The target was a DUF86 domain-containing protein from Bacteroidales, or possibly one domain of it. Its site was a mostly helical surface, flanked by loops, where hydrophobic side chains lay among charged ones.

Target sequence: MQSISKADILDMLLFVEERIALTIERCSGIVSVNDFLYSPDKVDIFDATCMRLQTIGEAVKNIDNLTHHDLLAGYSDVPWKSIIGLRNIISHEYLSIDPAEIFRIVKIHLPQLHSVILKIKDDVDAGSVQDLL

Starting minibinder, 83 residues: SLLDDENSIVGRENAGIIERFKERLRQLARWVQAQKEAKRGRPLTRAEIRALQDRADRIGREARDEDEFALALREFREIAHAN

The two are predicted to dock like this:
């Protein structure tokens, strides 16, 4: 469709918010890169985390496309290109992914992104973002 | 819920993500084939290749979320390293 409703944008933002929150929660026991690599109970967490980061990147890309780049442009201090690039984290070269980079994303960058997504949701819900409606 | 039906925007997003994960499993099966061929020093048979692809397709049909797809990815990684 040519236009996206406010409700649809809010649904997509909620989807992204929930995936971020889940990723943070599932990694709460990961305190070092070694936890990703060598703990039998935590090796599944690394693979699931990579898949969730891909999901987050894909959803953000789709929000950006559906809003014609206008929504995310209003939050220019966020590295959206890097976030959208997460959609490529799981590729046919999966086994060469740097666990230290994943650890940094989850522990440093993802909480910051979570806060921004919540702010965008609030701004959209309040009608502060005109060009999407 | 009503927000997750197949015609909702979130439902379509979920379906697209699932299809990309299924494609990822098929790509991983081809990668496993290459690893096994390198280890054995010979091509896999057509039956061996089909078995890898059938396993990826079955898992793709059965997995419902990222956790289940992650277990599938680990299974294929283990296959690549086992002999």
């Amino acid at each position: 469709m040519q236009s996206i409703s406010k409700a649809d944008i809010l649904d997509m933002l909620l989807f992204v918010e929930e995936r971020i929150a889940l990723t943070i929660e599932r990694c709460s026991g990961i305190v070092s890169v070694n936890d990703f690599l060598y703990s039998p109970d935590k090796v599944d967490i690394f693979d699931a985390t990579c898949m969730r980061l891909q999901t987050i990147g894909e959803a953000v890309k789709n929000i950006d496309n559906l809003t014609h780049h206008d929504l995310l442009a209003g939050y220019s201090d966020v590295p959206w290109k890097s976030i959208i690039g997460l959609r490529n984290i799981i590729s046919h070269e999966y086994l060469s992914i740097d666990p230290a980079e994943i650890f940094r994303i989850v522990k440093i960058h993802l909480p910051q992104l979570h806060s921004v997504i919540l702010k965008i949701k609030d701004d959209v819900d309040a009608g502060s973002v005109q060009d999407l409606l | 819920s009503l927000l997750d039906d197949e015609n909702s925007i979130v439902g379509r997003e979920n379906a697209g993500i699932i299809e990309r994960f299924k494609e990822r499993l098929r790509q991983l099966a081809r990668w496993v084939q290459a690893q096994k061929e390198a280890k054995r020093g010979r091509p896999l048979t057509r039956a061996e290749i089909r078995a890898l692809q059938d396993r990826a397709d079955r898992i793709g049909r059965e997995a419902r979320d990222e956790d289940e797809f992650a277990l599938a990815l680990r299974e294929f990684r283990e296959i690549a390293h086992a002999n």

Every structure and outcome here reflects a computed view of the interface, and none was measured in a laboratory.

The binder used its first and third helices. Helix 1 ran from the target's Met12 and Phe15 toward its loop around His92, while helix 3 covered the target's Met51 and the charges nearby. Each variant carried one swap, made on the best design so far, and only improvements were carried forward.

The Glu66 to Tyr variant was predicted to be a weaker binder than the start. On helix 3, the glutamate had formed a salt bridge with the target's Arg19, hydrogen-bonded to its Thr55 and rested against its Met51 and Arg52. The variant could not be placed reliably, but losing a negative charge beside arginines was a plausible cause.

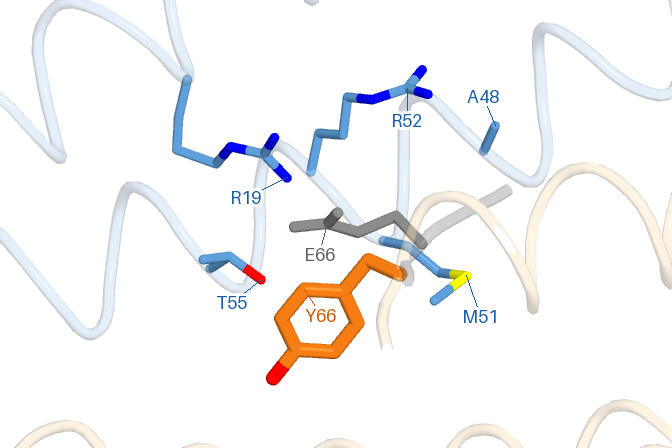
Glu66 to Tyr near target Arg19, Arg52 and Thr55, with the old side chain gray, the new one orange and target residues blue. Throughout, dashed lines are the polar contacts of just the one model drawn; the description keeps to bonds found in a majority of the models.

For Ile9 to Lys, the predicted outcome was a loss of affinity. This helix 1 isoleucine had nestled among the target's Ile4, Asp8, Met12 and Leu66. No dependable pose emerged for lysine, whose charge probably suited this largely oily patch poorly.

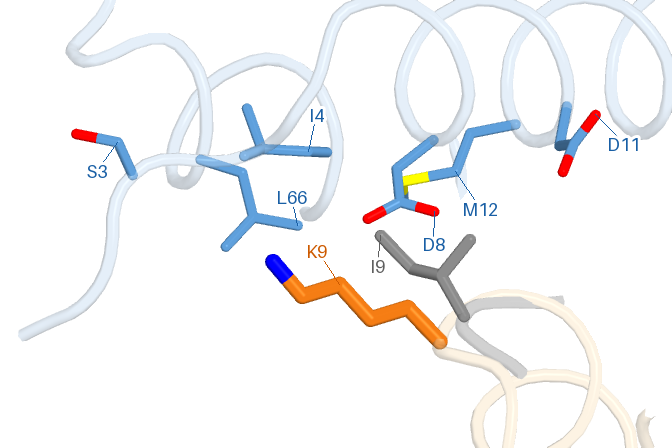
Ile9 to Lys near target Ile4, Asp8, Met12 and Leu66.

Once Ile17 was swapped to Asn, the binder was modelled to bind far more tightly, and this became the best design so far. On helix 1, isoleucine had touched the target's Phe15 and Thr55, whereas asparagine touched only Thr55. Elsewhere, the binder's Leu3 replaced its Asn14 against target Phe15, and its Val10 and Phe21 reached target Met12 and Thr55 respectively, although its Glu66 lost the hydrogen bond to Thr55. The gain may have come from this wider resettling.

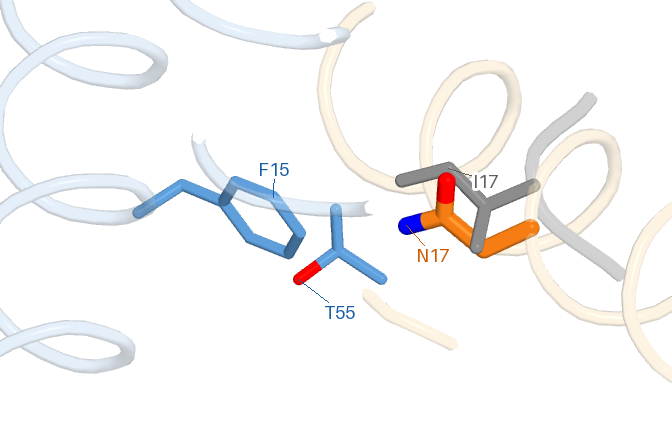
Ile17 to Asn beside target Phe15 and Thr55.

The Phe69 to Ile variant was expected to bind far more weakly than the Asn17 design. The helix 3 ring had lain against the target's Met51, and the variant's position was uncertain. Methionine pairs well with aromatic rings, and a shorter, branched side chain probably could not reproduce phenylalanine's fit.

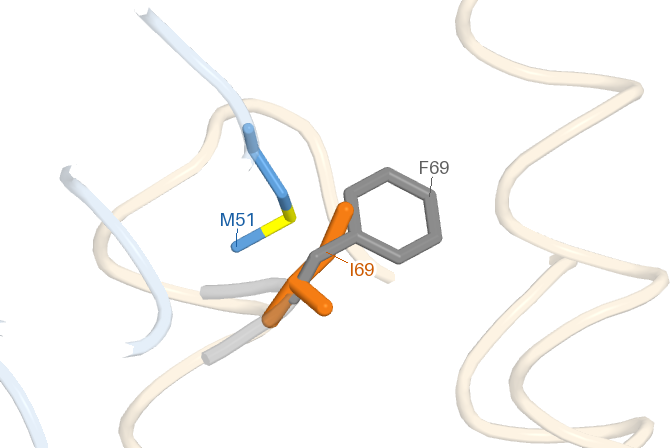
Phe69 to Ile beside target Met51.

Given Phe69 to Tyr, the binder was predicted to bind far worse. Tyrosine still met the target's Met51, but the binder's Phe21 and Arg24 no longer packed against target Thr55 and Ile90 respectively. Accommodating the added hydroxyl may have disturbed the neighbouring helix.

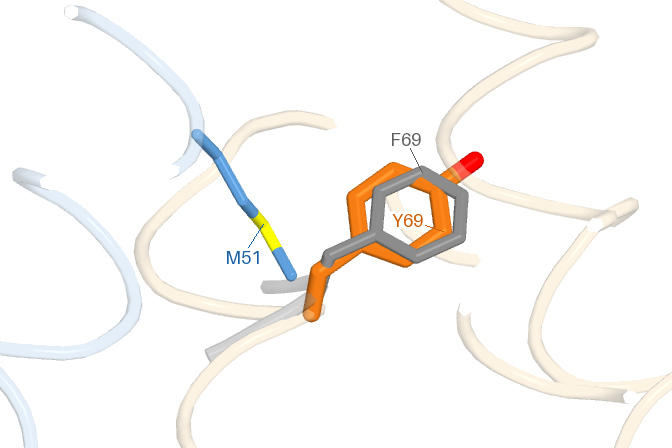
Phe69 to Tyr beside target Met51.

The Glu66 to Arg variant was computed to be a far weaker binder than the best design so far. In that design, the glutamate lay against the target's Ala48, Met51 and Arg52. The variant's contacts were uncertain, but a positive charge would probably be repelled by the target's Arg19, Arg26 and Arg52.

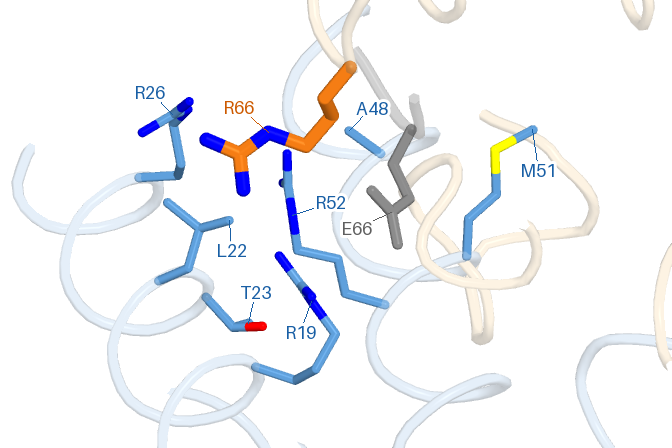
Glu66 to Arg, laid onto the earlier design's pose, near target Arg19, Arg26, Met51 and Arg52.

For Arg24 to Gln, the prediction was essentially unchanged affinity, so arginine stayed. From helix 1, it had hydrogen-bonded to the target's Gln54 and Ile90 backbone, and leaned on target Ile90 and Tyr94. Glutamine kept only the Gln54 bond. Among other shifts, the binder's Asn17 and Phe21 left target Thr55, while its Glu66 regained a hydrogen bond there. The arginine's reach to the target loop therefore seemed dispensable.

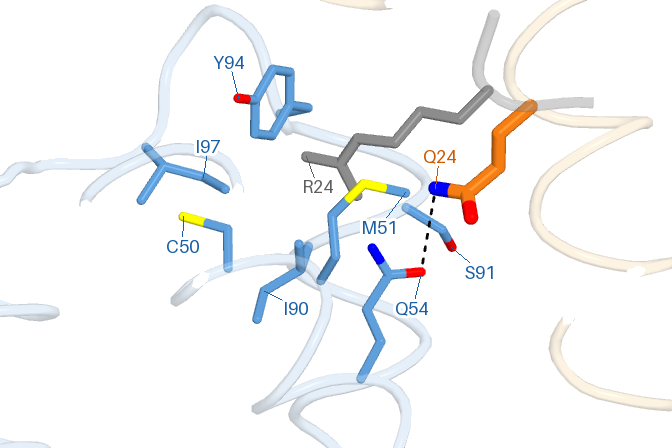
Arg24 to Gln near target Gln54, Ile90 and Tyr94.

Once Phe69 was swapped to Trp, the binder was modelled to bind far more loosely. Contact with the target's Met51 survived, and the binder's Leu71 even reached target Asp44, so the contacts did not explain the drop. Together, the swaps here suggested a need for phenylalanine's particular size and shape.

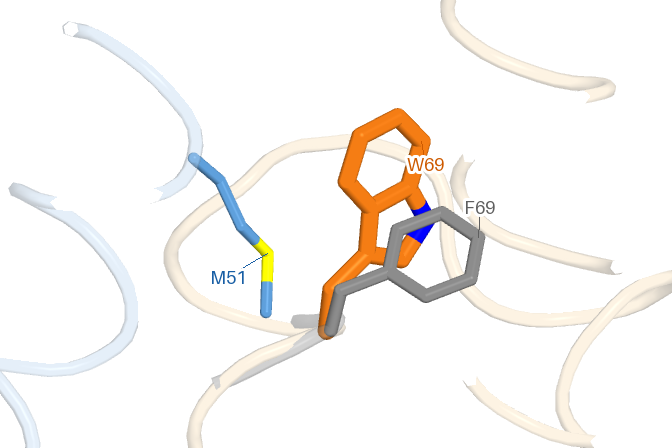
Phe69 to Trp beside target Met51.

The Phe76 to Val variant was expected to bind more tightly, and it became the best design so far, carrying both Asn17 and Val76. Neither side chain at this helix 3 position made lasting contact with the target. However, the binder's Arg24 now reached target Met51, and its Glu66 recovered the hydrogen bond to target Thr55. The smaller residue may have helped indirectly, by changing how the binder's helices sat together.

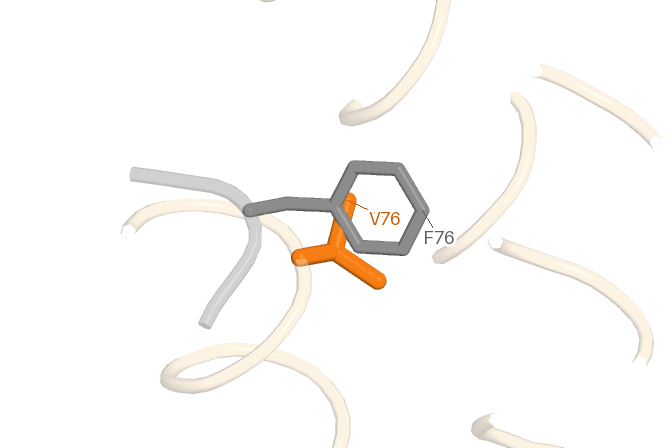
Phe76 to Val, with no target residue close enough to be drawn.

Given Ala70 to His, the binder was predicted to bind far worse than the Val76 design. This helix 3 alanine had fitted against the target's Asp44, Asp47 and Ala48. No trustworthy arrangement emerged for histidine, whose ring was probably too large for a space that suited a methyl group.

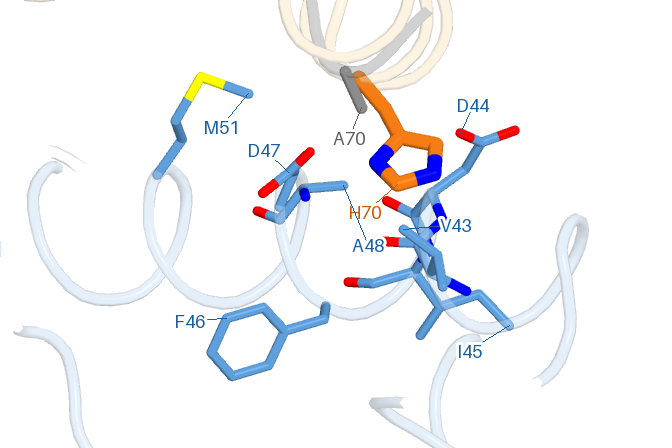
Ala70 to His, laid onto the earlier design's pose, near target Asp44, Asp47 and Ala48.

The Glu66 to Leu variant was computed to be a far weaker binder. By now the glutamate formed salt bridges with the target's Arg19 and Arg52 as well as the hydrogen bond to its Thr55. Leucine, whose placement was unresolved, can make neither kind of bond. With aromatic, positive and aliphatic replacements all faring worse, the negative charge seemed to be what mattered.

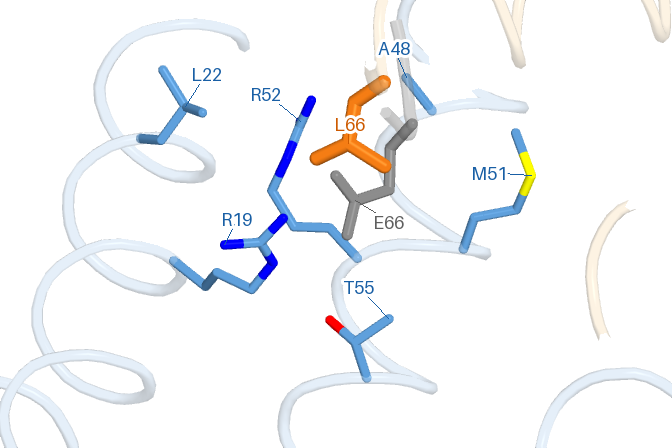
Glu66 to Leu, laid onto the earlier design's pose, near target Arg19, Arg52 and Thr55.

For Trp31 to Phe, the predicted outcome was about the same affinity, and tryptophan was retained. Both rings rested on the target's Leu95 from helix 1, so the smaller one apparently covered this loop residue well enough.

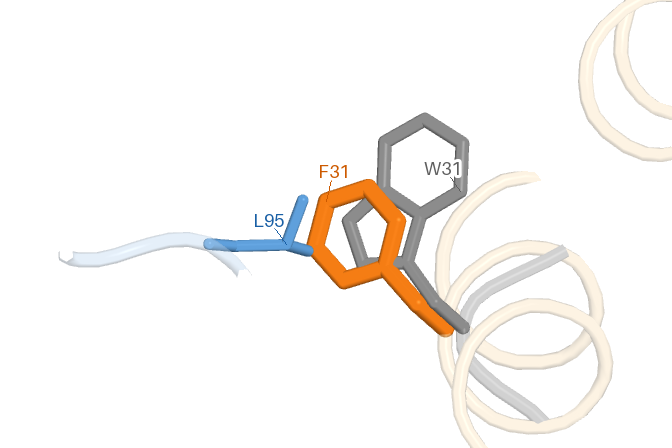
Trp31 to Phe beside target Leu95.

Once Gln27 was swapped to Phe, the binder was modelled to bind far more loosely. The helix 1 glutamine had only grazed the target's Ser91 and His92, and phenylalanine found no consistent partner on the target. So small a change in contacts did not account for the loss.

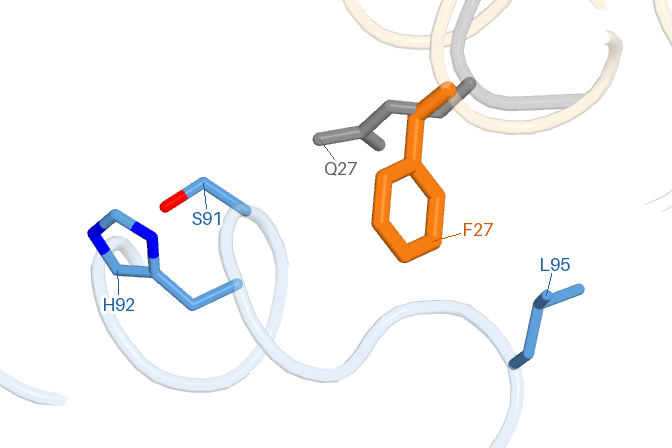
Gln27 to Phe near target Ser91, His92 and Leu95.

The Asn14 to Asp variant was expected to bind far more weakly than the best design so far. The helix 1 asparagine had merely brushed the target's Arg19, and the variant had no reliable pose. An acid near an arginine might have looked attractive, and the contacts left the result unexplained.

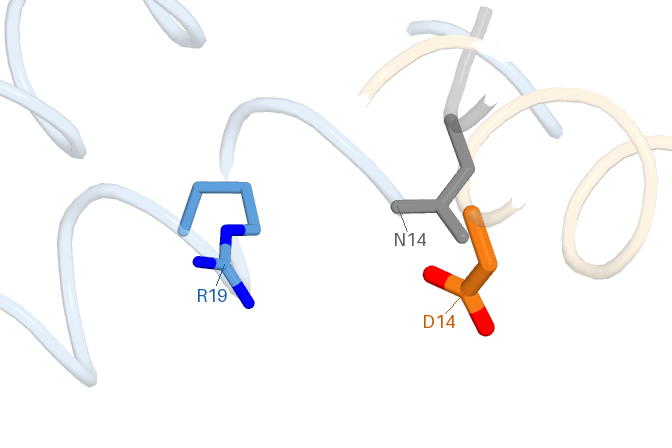
Asn14 to Asp beside target Arg19.

Given Arg20 to Gln, the binder was predicted to bind much as before, and the swap was not kept. On helix 1, arginine had lain against the target's Glu58, while glutamine hydrogen-bonded to its Gln54. The binder's Arg24 also left target Met51, and its Arg77 lost a hydrogen bond to target Tyr94. The new bond may have offset these losses.

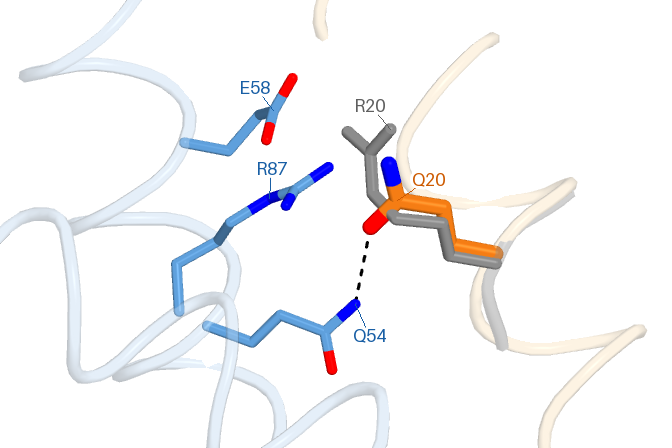
Arg20 to Gln near target Gln54, Glu58 and Arg87.

The Val10 to Tyr variant was computed to be a far weaker binder. The helix 1 valine had tucked against the target's Asp11, Met12 and Phe15. Tyrosine still touched Phe15 and added a backbone hydrogen bond to target Asp11 and a hydrogen bond to target Glu18, but lost Met12. The binder's Leu3, Glu13 and Arg24 also came away from target Phe15, Met12 and Met51 respectively. The bulky ring probably cost more in packing than the new bonds repaid.

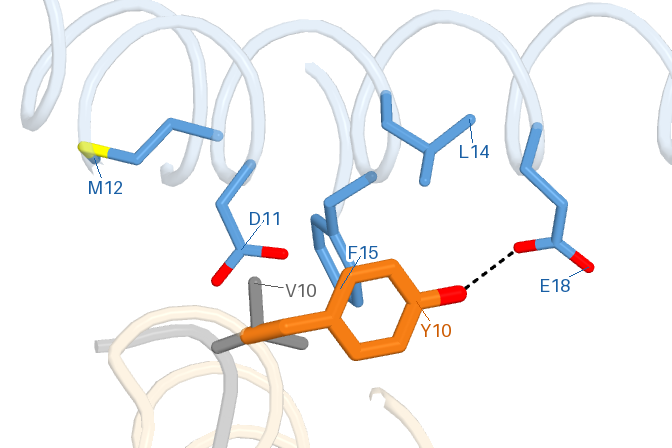
Val10 to Tyr near target Asp11, Met12, Phe15 and Glu18.

For Phe21 to Ile, the predicted outcome was a large loss of affinity. The helix 1 ring had spanned the target's Met51 and Thr55. Isoleucine reached only Met51, and the binder's Glu66 lost its hydrogen bond to target Thr55. The shorter side chain probably left the middle of the interface underfilled.

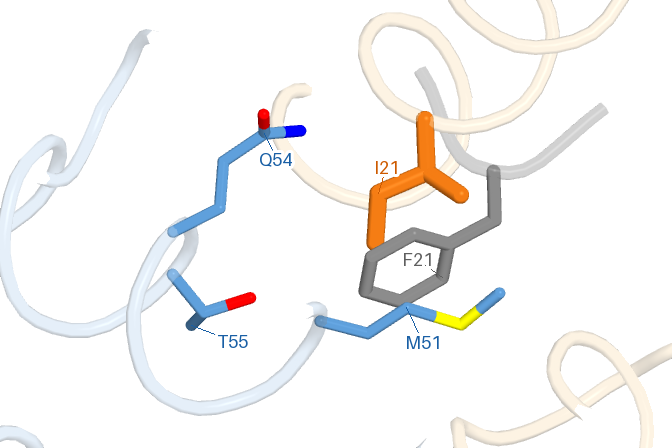
Phe21 to Ile near target Met51, Gln54 and Thr55.

The best design overall combined Ile17 to Asn with Phe76 to Val. It was predicted to bind far better than the start, and its interface was modelled with confidence.

Final sequence: SLLDDENSIVGRENAGNIERFKERLRQLARWVQAQKEAKRGRPLTRAEIRALQDRADRIGREARDEDEFALALREVREIAHAN

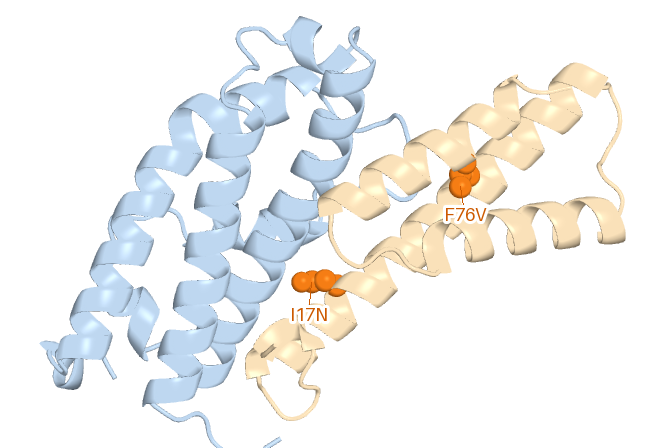
The whole final complex, with the target pale blue, the binder pale orange and the binder's changed side chains, Asn17 and Val76, as orange spheres.

At the centre of this site, the predictions favored phenylalanine at binder positions 21 and 69, both against the target's Met51. They also favored glutamate at binder position 66, facing the target's Arg19 and Arg52, and a small alanine at binder position 70. The binder's Asp67, Arg74 and Arg77 made further salt bridges, though no swap tested them. Around the target's Met12, the binder's aliphatic Ile9 and Val10 were preferred. So were asparagine over isoleucine at binder position 17 and, away from the target, valine over phenylalanine at 76.

In the predictions, the binder tolerated glutamine at 20 or 24 and phenylalanine at 31. The changes to avoid were removing the acid at 66, reshaping the rings at 21 or 69, adding bulk at 10 or 70, and placing lysine at 9, aspartate at 14 or phenylalanine at 27.